The target was the fungal ribosomal protein L38e: MPREINDIKTFLEISRRKDASSARIKKNKATGQTKFKVRCQRYLYTLAVKDNDKAEKLKQSLPPSLTISETPKKNAKGKRVAKSS

The starting binder was a nanobody, numbered here sequentially rather than by an antibody scheme: QVQLQESGGGLVQAGGSLRLSCAASGSTIENFLMGWYRQAPGKQRELVAVIKGGSANYADSVKGRFTISRDNAKNTVYLQMDSLRPEDTAVYYCNALSLFNLNDDYWGQGTQVTVSS

The site lay mainly on two helical stretches of the target, one bearing I8, K9, L12 and R16 and the other running from D53 to S61, with strand and loop residues alongside. The nanobody's CDR3 set L97, L99 and L102 against target I8. Binder L33, Y37, V50 and N95 gathered around target K57, while framework R45 formed a salt bridge with target D53. All structures and binding outcomes here are predictions, with no measurements behind them.

## Mutant 1: G35N

The G35N edit was predicted to hurt binding relative to the starting design. Glycine at this CDR1 position had only grazed target K57, and with asparagine no reliable complex could be modelled. There may have been little room for a side chain, and the starting design remained the current lead.

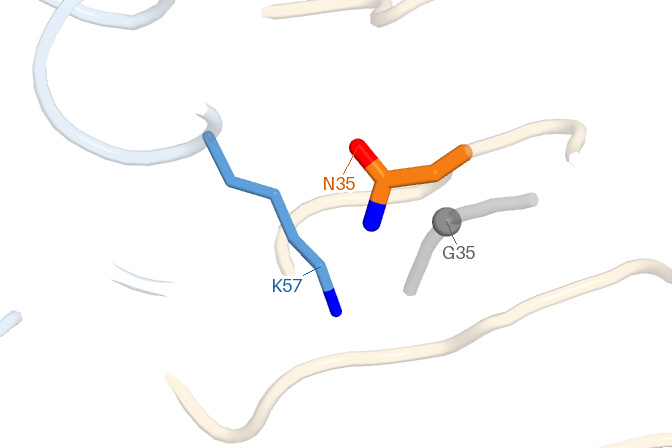
G35N beside target K57, with the old side chain in gray, the new one in orange and target residues in blue. The close-ups each come from a single predicted structure, whose polar contacts are dashed; the text counts only contacts that most of the models share.

## Mutant 2: L99R

The binder with L99R was a far weaker predicted hit than the current lead. In CDR3, L99 had rested against target I8 while its backbone hydrogen-bonded to those of I8 and K9. The mutant had no dependable pose, plausibly because arginine brought a positive charge beside a hydrophobic side chain and a lysine.

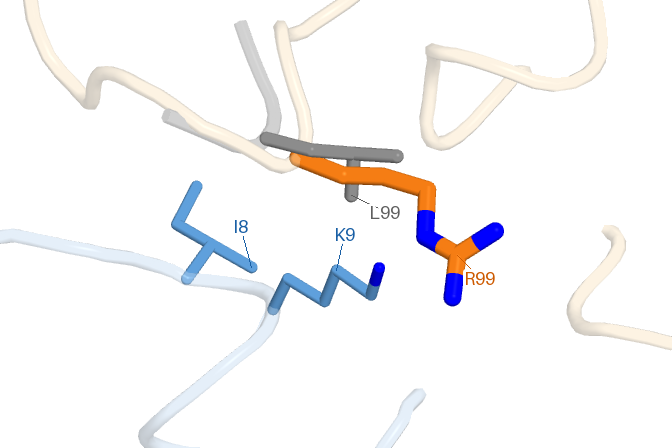
L99R with target I8 and K9.

## Mutant 3: L33S/D105W

Predicted affinity fell sharply with L33S/D105W. L33 in CDR1 had lain against target K57 and S61, and D105 in CDR3 had formed a salt bridge with target K54, despite sitting near the like charge of D51. The pair gave up both a nonpolar side chain and that bridge, and no clear binding mode emerged. Neither edit could be blamed separately.

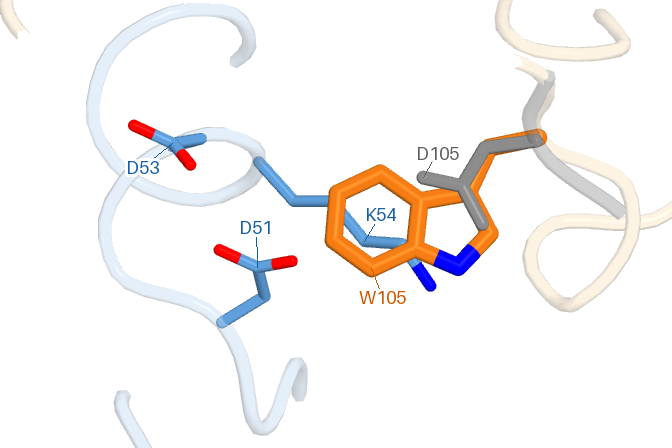
D105W, with the mutant laid onto the earlier pose, near target D51, D53 and K54.

## Mutant 4: N103I

Modelled binding remained comparable after N103I. Both asparagine and isoleucine at this CDR3 position merely brushed target K54, so the added hydrophobic surface apparently found little to cover. The edit was not carried forward.

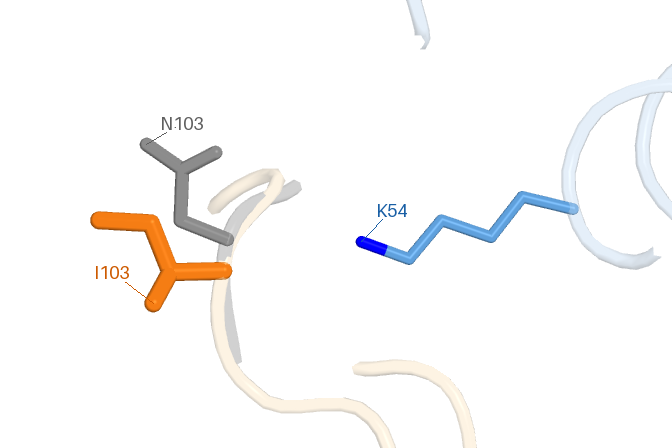
N103I near target K54.

## Mutant 5: L97Q

L97Q made predicted binding much weaker. L97 in CDR3 had spanned the two helical stretches, touching target I8, K54 and K57, whereas the mutant could not be placed with confidence. Lysine has a long hydrocarbon stem beneath its charge, so this patch probably suited leucine better than a polar amide.

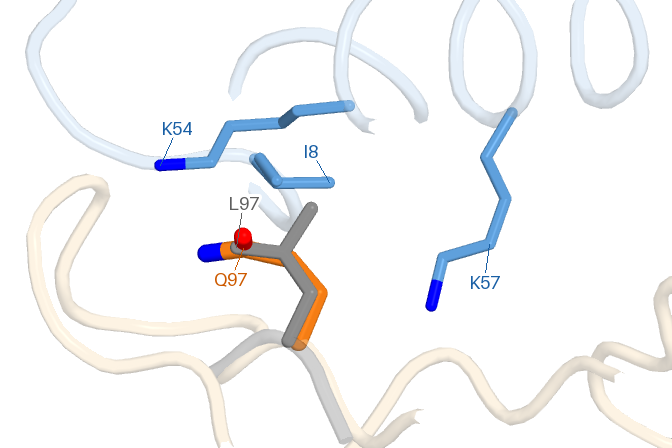
L97Q among target I8, K54 and K57.

## Mutant 6: N57Y/L102Y

Relative to the current lead, N57Y/L102Y made the computed interaction far weaker. N57 in CDR2 had hydrogen-bonded to the backbone of target Q60, and L102 in CDR3 had nestled among target N6, I8, L47 and V49. Either ring might have been too bulky, but with both introduced together and no trustworthy pose, the cause stayed unresolved.

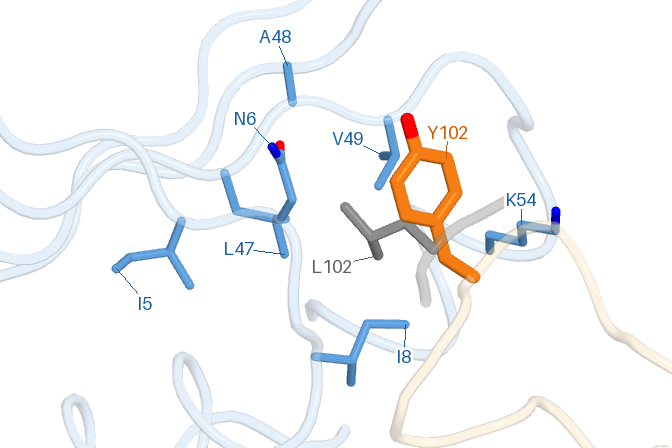
L102Y with target residues including N6, I8, L47 and V49.

## Mutant 7: G35V

The G35V edit seemed to hurt badly in the prediction. Glycine's slight contact with target K57 gave way to an uncertain complex. Since both polar asparagine and nonpolar valine fared poorly, the likely constraint was space or backbone shape, which the target contacts alone did not reveal.

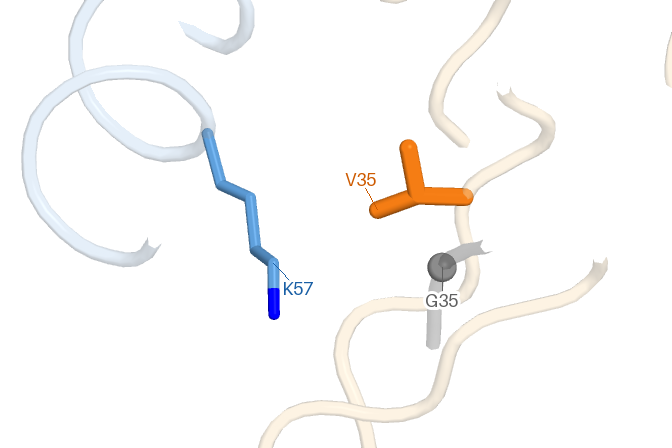
G35V beside target K57.

## Mutant 8: Y58F/F100Y

The binder with Y58F/F100Y was a stronger predicted hit and became the current lead. Position 58 in CDR2 lost a hydroxyl and still only skimmed target Q60, while position 100 in CDR3 gained one and still leaned on target K9. Elsewhere, binder N57 settled against target Q60, and binder K52 came near the like charge of target R16. These shifts did not show which edit was responsible.

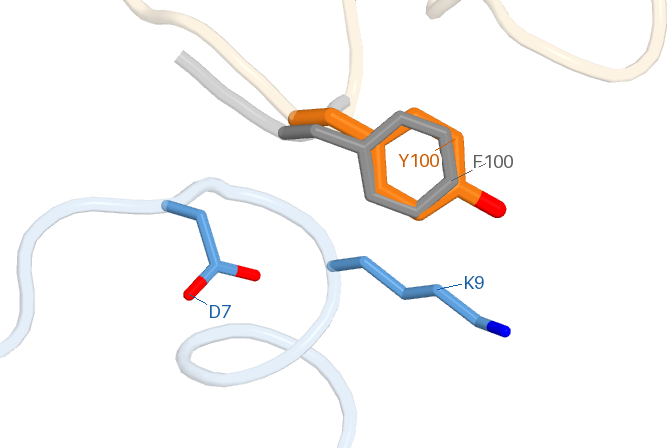
F100Y with target D7 and K9.

## Mutant 9: Y100L

Predicted affinity diminished with Y100L. Leucine kept tyrosine's contact with target K9, and the potentially repulsive approach of binder K52 to target R16 even disappeared. The contacts therefore did not explain the loss, although a flat ring may cover a lysine side chain better than leucine does.

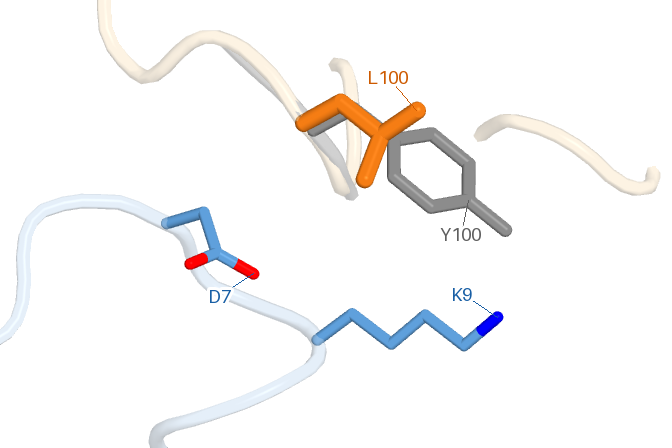
Y100L with target D7 and K9.

## Mutant 10: Y100I

Modelled binding also deteriorated after Y100I, although contact with target K9 again persisted. Both aliphatic replacements had fallen short of tyrosine, suggesting that hydrophobicity alone was not enough and that the ring or its hydroxyl mattered. Y100 was kept.

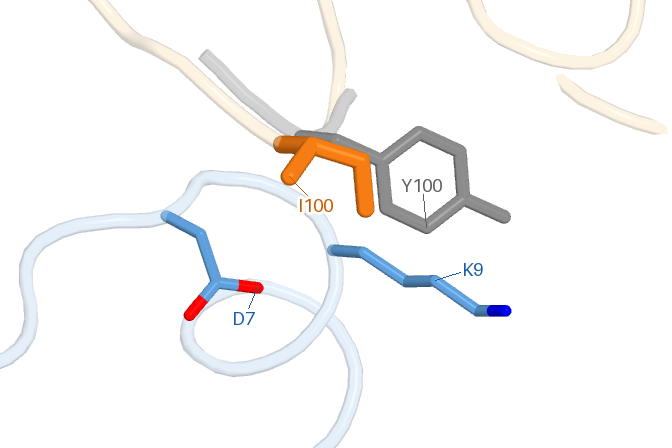
Y100I with target D7 and K9.

## Mutant 11: N57L

N57L made predicted binding far weaker. Binder N57 had both touched target Q60 and hydrogen-bonded to its backbone, and the mutant yielded no convincing pose. Leucine is similar in size but its side chain cannot hydrogen-bond, which pointed to the amide as the useful feature.

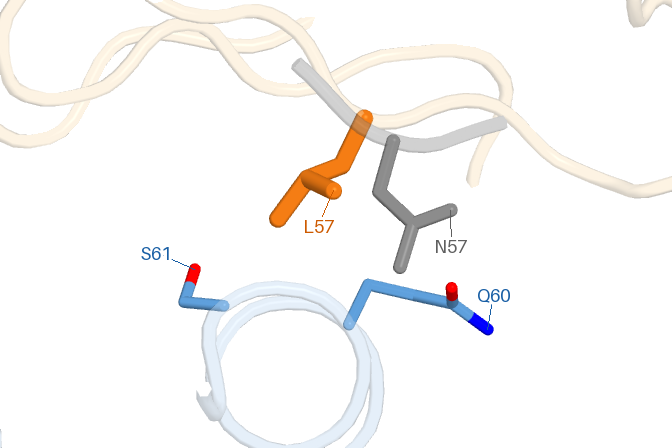
N57L beside target Q60 and S61.

## Mutant 12: L99E

Compared with the current lead, L99E greatly weakened the computed interaction. Glutamate preserved the backbone hydrogen bonds to target I8 and K9 and still lay along K9, to which binder Y100 gained a hydrogen bond. Leucine's packing against I8 was lost, however. A charge of either sign thus seemed unwelcome beside that hydrophobic residue, even with a lysine nearby.

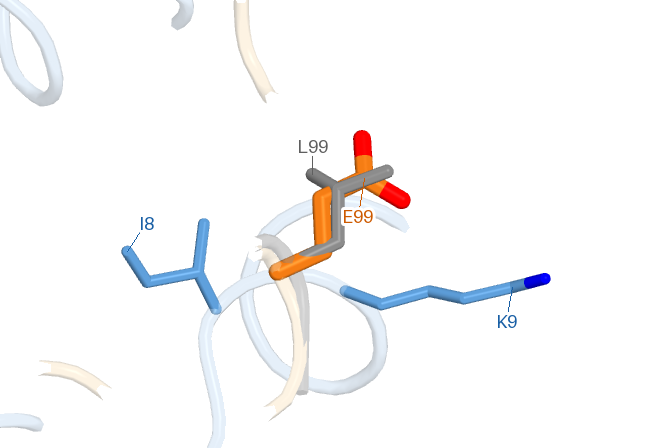
L99E with target I8 and K9.

## Mutant 13: L102R

The L102R edit was predicted to help, and it entered the current lead. Arginine retained leucine's contacts with target N6, I8 and L47 and added hydrogen bonds to the backbone of target I5 and A48. Its stem apparently stood in for leucine while its tip reached polar partners. This seemed to outweigh the loss of a backbone hydrogen bond to target K54, and of packing by binder N57 on target Q60 and binder L99 on target I8.

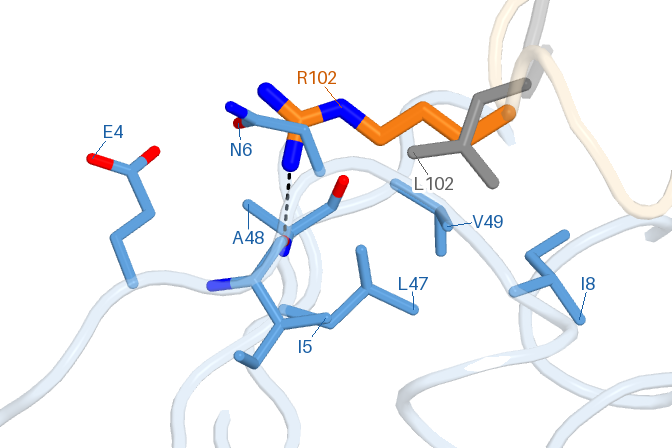
L102R with target residues including I5, N6, I8, L47 and A48.

## Mutant 14: R102S

With R102S, the binder was a much weaker predicted hit than the current lead. Serine still touched target I8 and made a backbone-to-backbone hydrogen bond with N6, but it lost the bonds to I5 and A48 and the packing against N6 and L47. It was probably too short to span this part of the target, and R102 stayed.

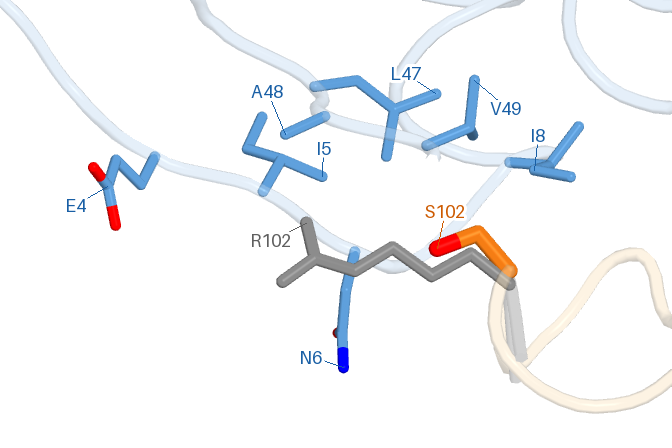
R102S with target residues including I5, N6, I8, L47 and A48.

## Mutant 15: K52V

Predicted affinity improved with K52V, which was carried forward. K52 in CDR2 had touched target L12 but held its positive charge close to target R16. Valine instead sat against target S61, and binder N57, N95 and L99 gained packing against target Q60, K57 and I8, respectively. Relief of repulsion and a closer fit may both have contributed.

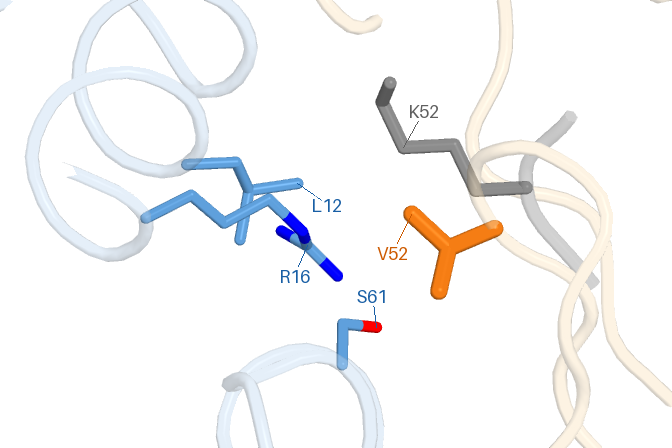
K52V with target L12, R16 and S61.

## Mutant 16: F58Y

Computed binding deteriorated after F58Y, so F58 was retained. This reversal isolated one of the edits in mutant 8 and supported a benefit from phenylalanine itself, at least in the current lead. Both rings scarcely reached target Q60, leaving the preference unexplained by contacts.

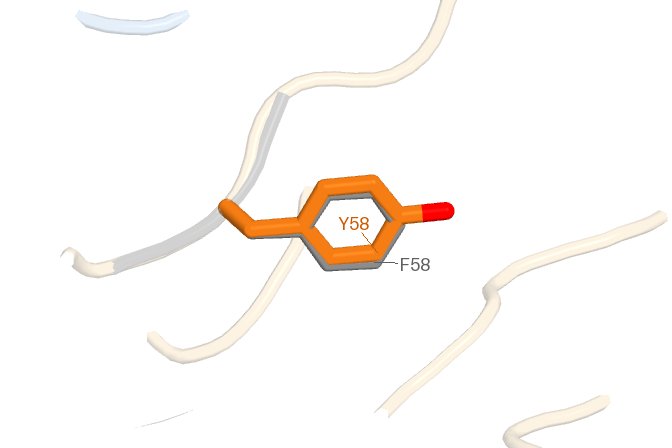
F58Y, with the old binder laid onto the new pose and no target residue close enough to be drawn.

## Mutant 17: L99N

L99N made expected binding much weaker. Leucine had lain against target I8 and K9, and with asparagine the complex was no longer well defined. A neutral polar residue had now fared poorly alongside two charged ones, suggesting a need for nonpolar surface here. L99 remained.

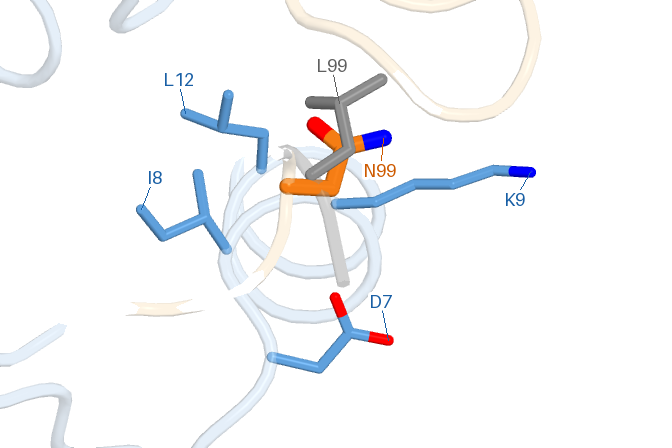
L99N with target D7, I8, K9 and L12.

## Mutant 18: D104L

Relative to the current lead, D104L strengthened the predicted interaction, and it was kept. Aspartate at this CDR3 position had made no lasting target contact, and leucine only glanced off target K54. Nearby, however, binder R102 gained a salt bridge with target E4. The benefit may have been indirect, with removal of a neighboring negative charge freeing the arginine to engage the target.

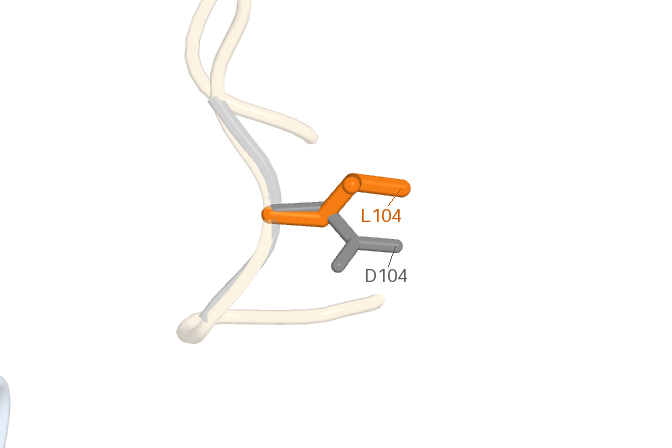
D104L, with the old binder laid onto the new pose and no target residue close enough to be drawn.

## The resulting design

The best design carried K52V/Y58F/F100Y/L102R/D104L: QVQLQESGGGLVQAGGSLRLSCAASGSTIENFLMGWYRQAPGKQRELVAVIVGGSANFADSVKGRFTISRDNAKNTVYLQMDSLRPEDTAVYYCNALSLYNRNLDYWGQGTQVTVSS

It was predicted to bind far better than the starting nanobody, and its interface was modelled with confidence.

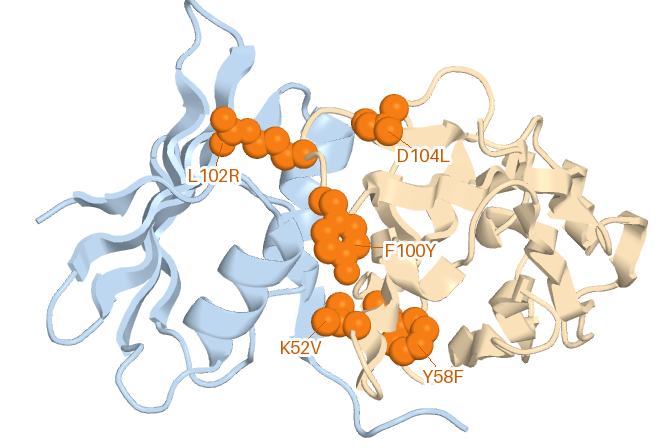
The final complex, with the target in pale blue, the binder in pale orange and side chains that differ from the start as orange spheres.

The predictions favored a hydrophobic center around target I8, supplied by binder L97 and L99. Beside it they favored tyrosine at binder position 100 against target K9, and arginine at 102, long enough to lie against target I8 and L47 while bonding to E4 and the I5 backbone. Along the other helix, they preferred the amide of binder N57 at target Q60 and a small, uncharged valine at binder position 52. Binder L33, Y37, R45, N95 and D105 maintained contacts with target D53, K54 or K57, although none was tested alone.

At the binder's margins, the predictions favored glycine at 35, phenylalanine at 58 and leucine over aspartate at 104. They disfavored polar or charged replacements in the hydrophobic center, added bulk at 35, leucine at 57, aliphatic residues at 100, a short polar side chain at 102, and a lysine close to target R16.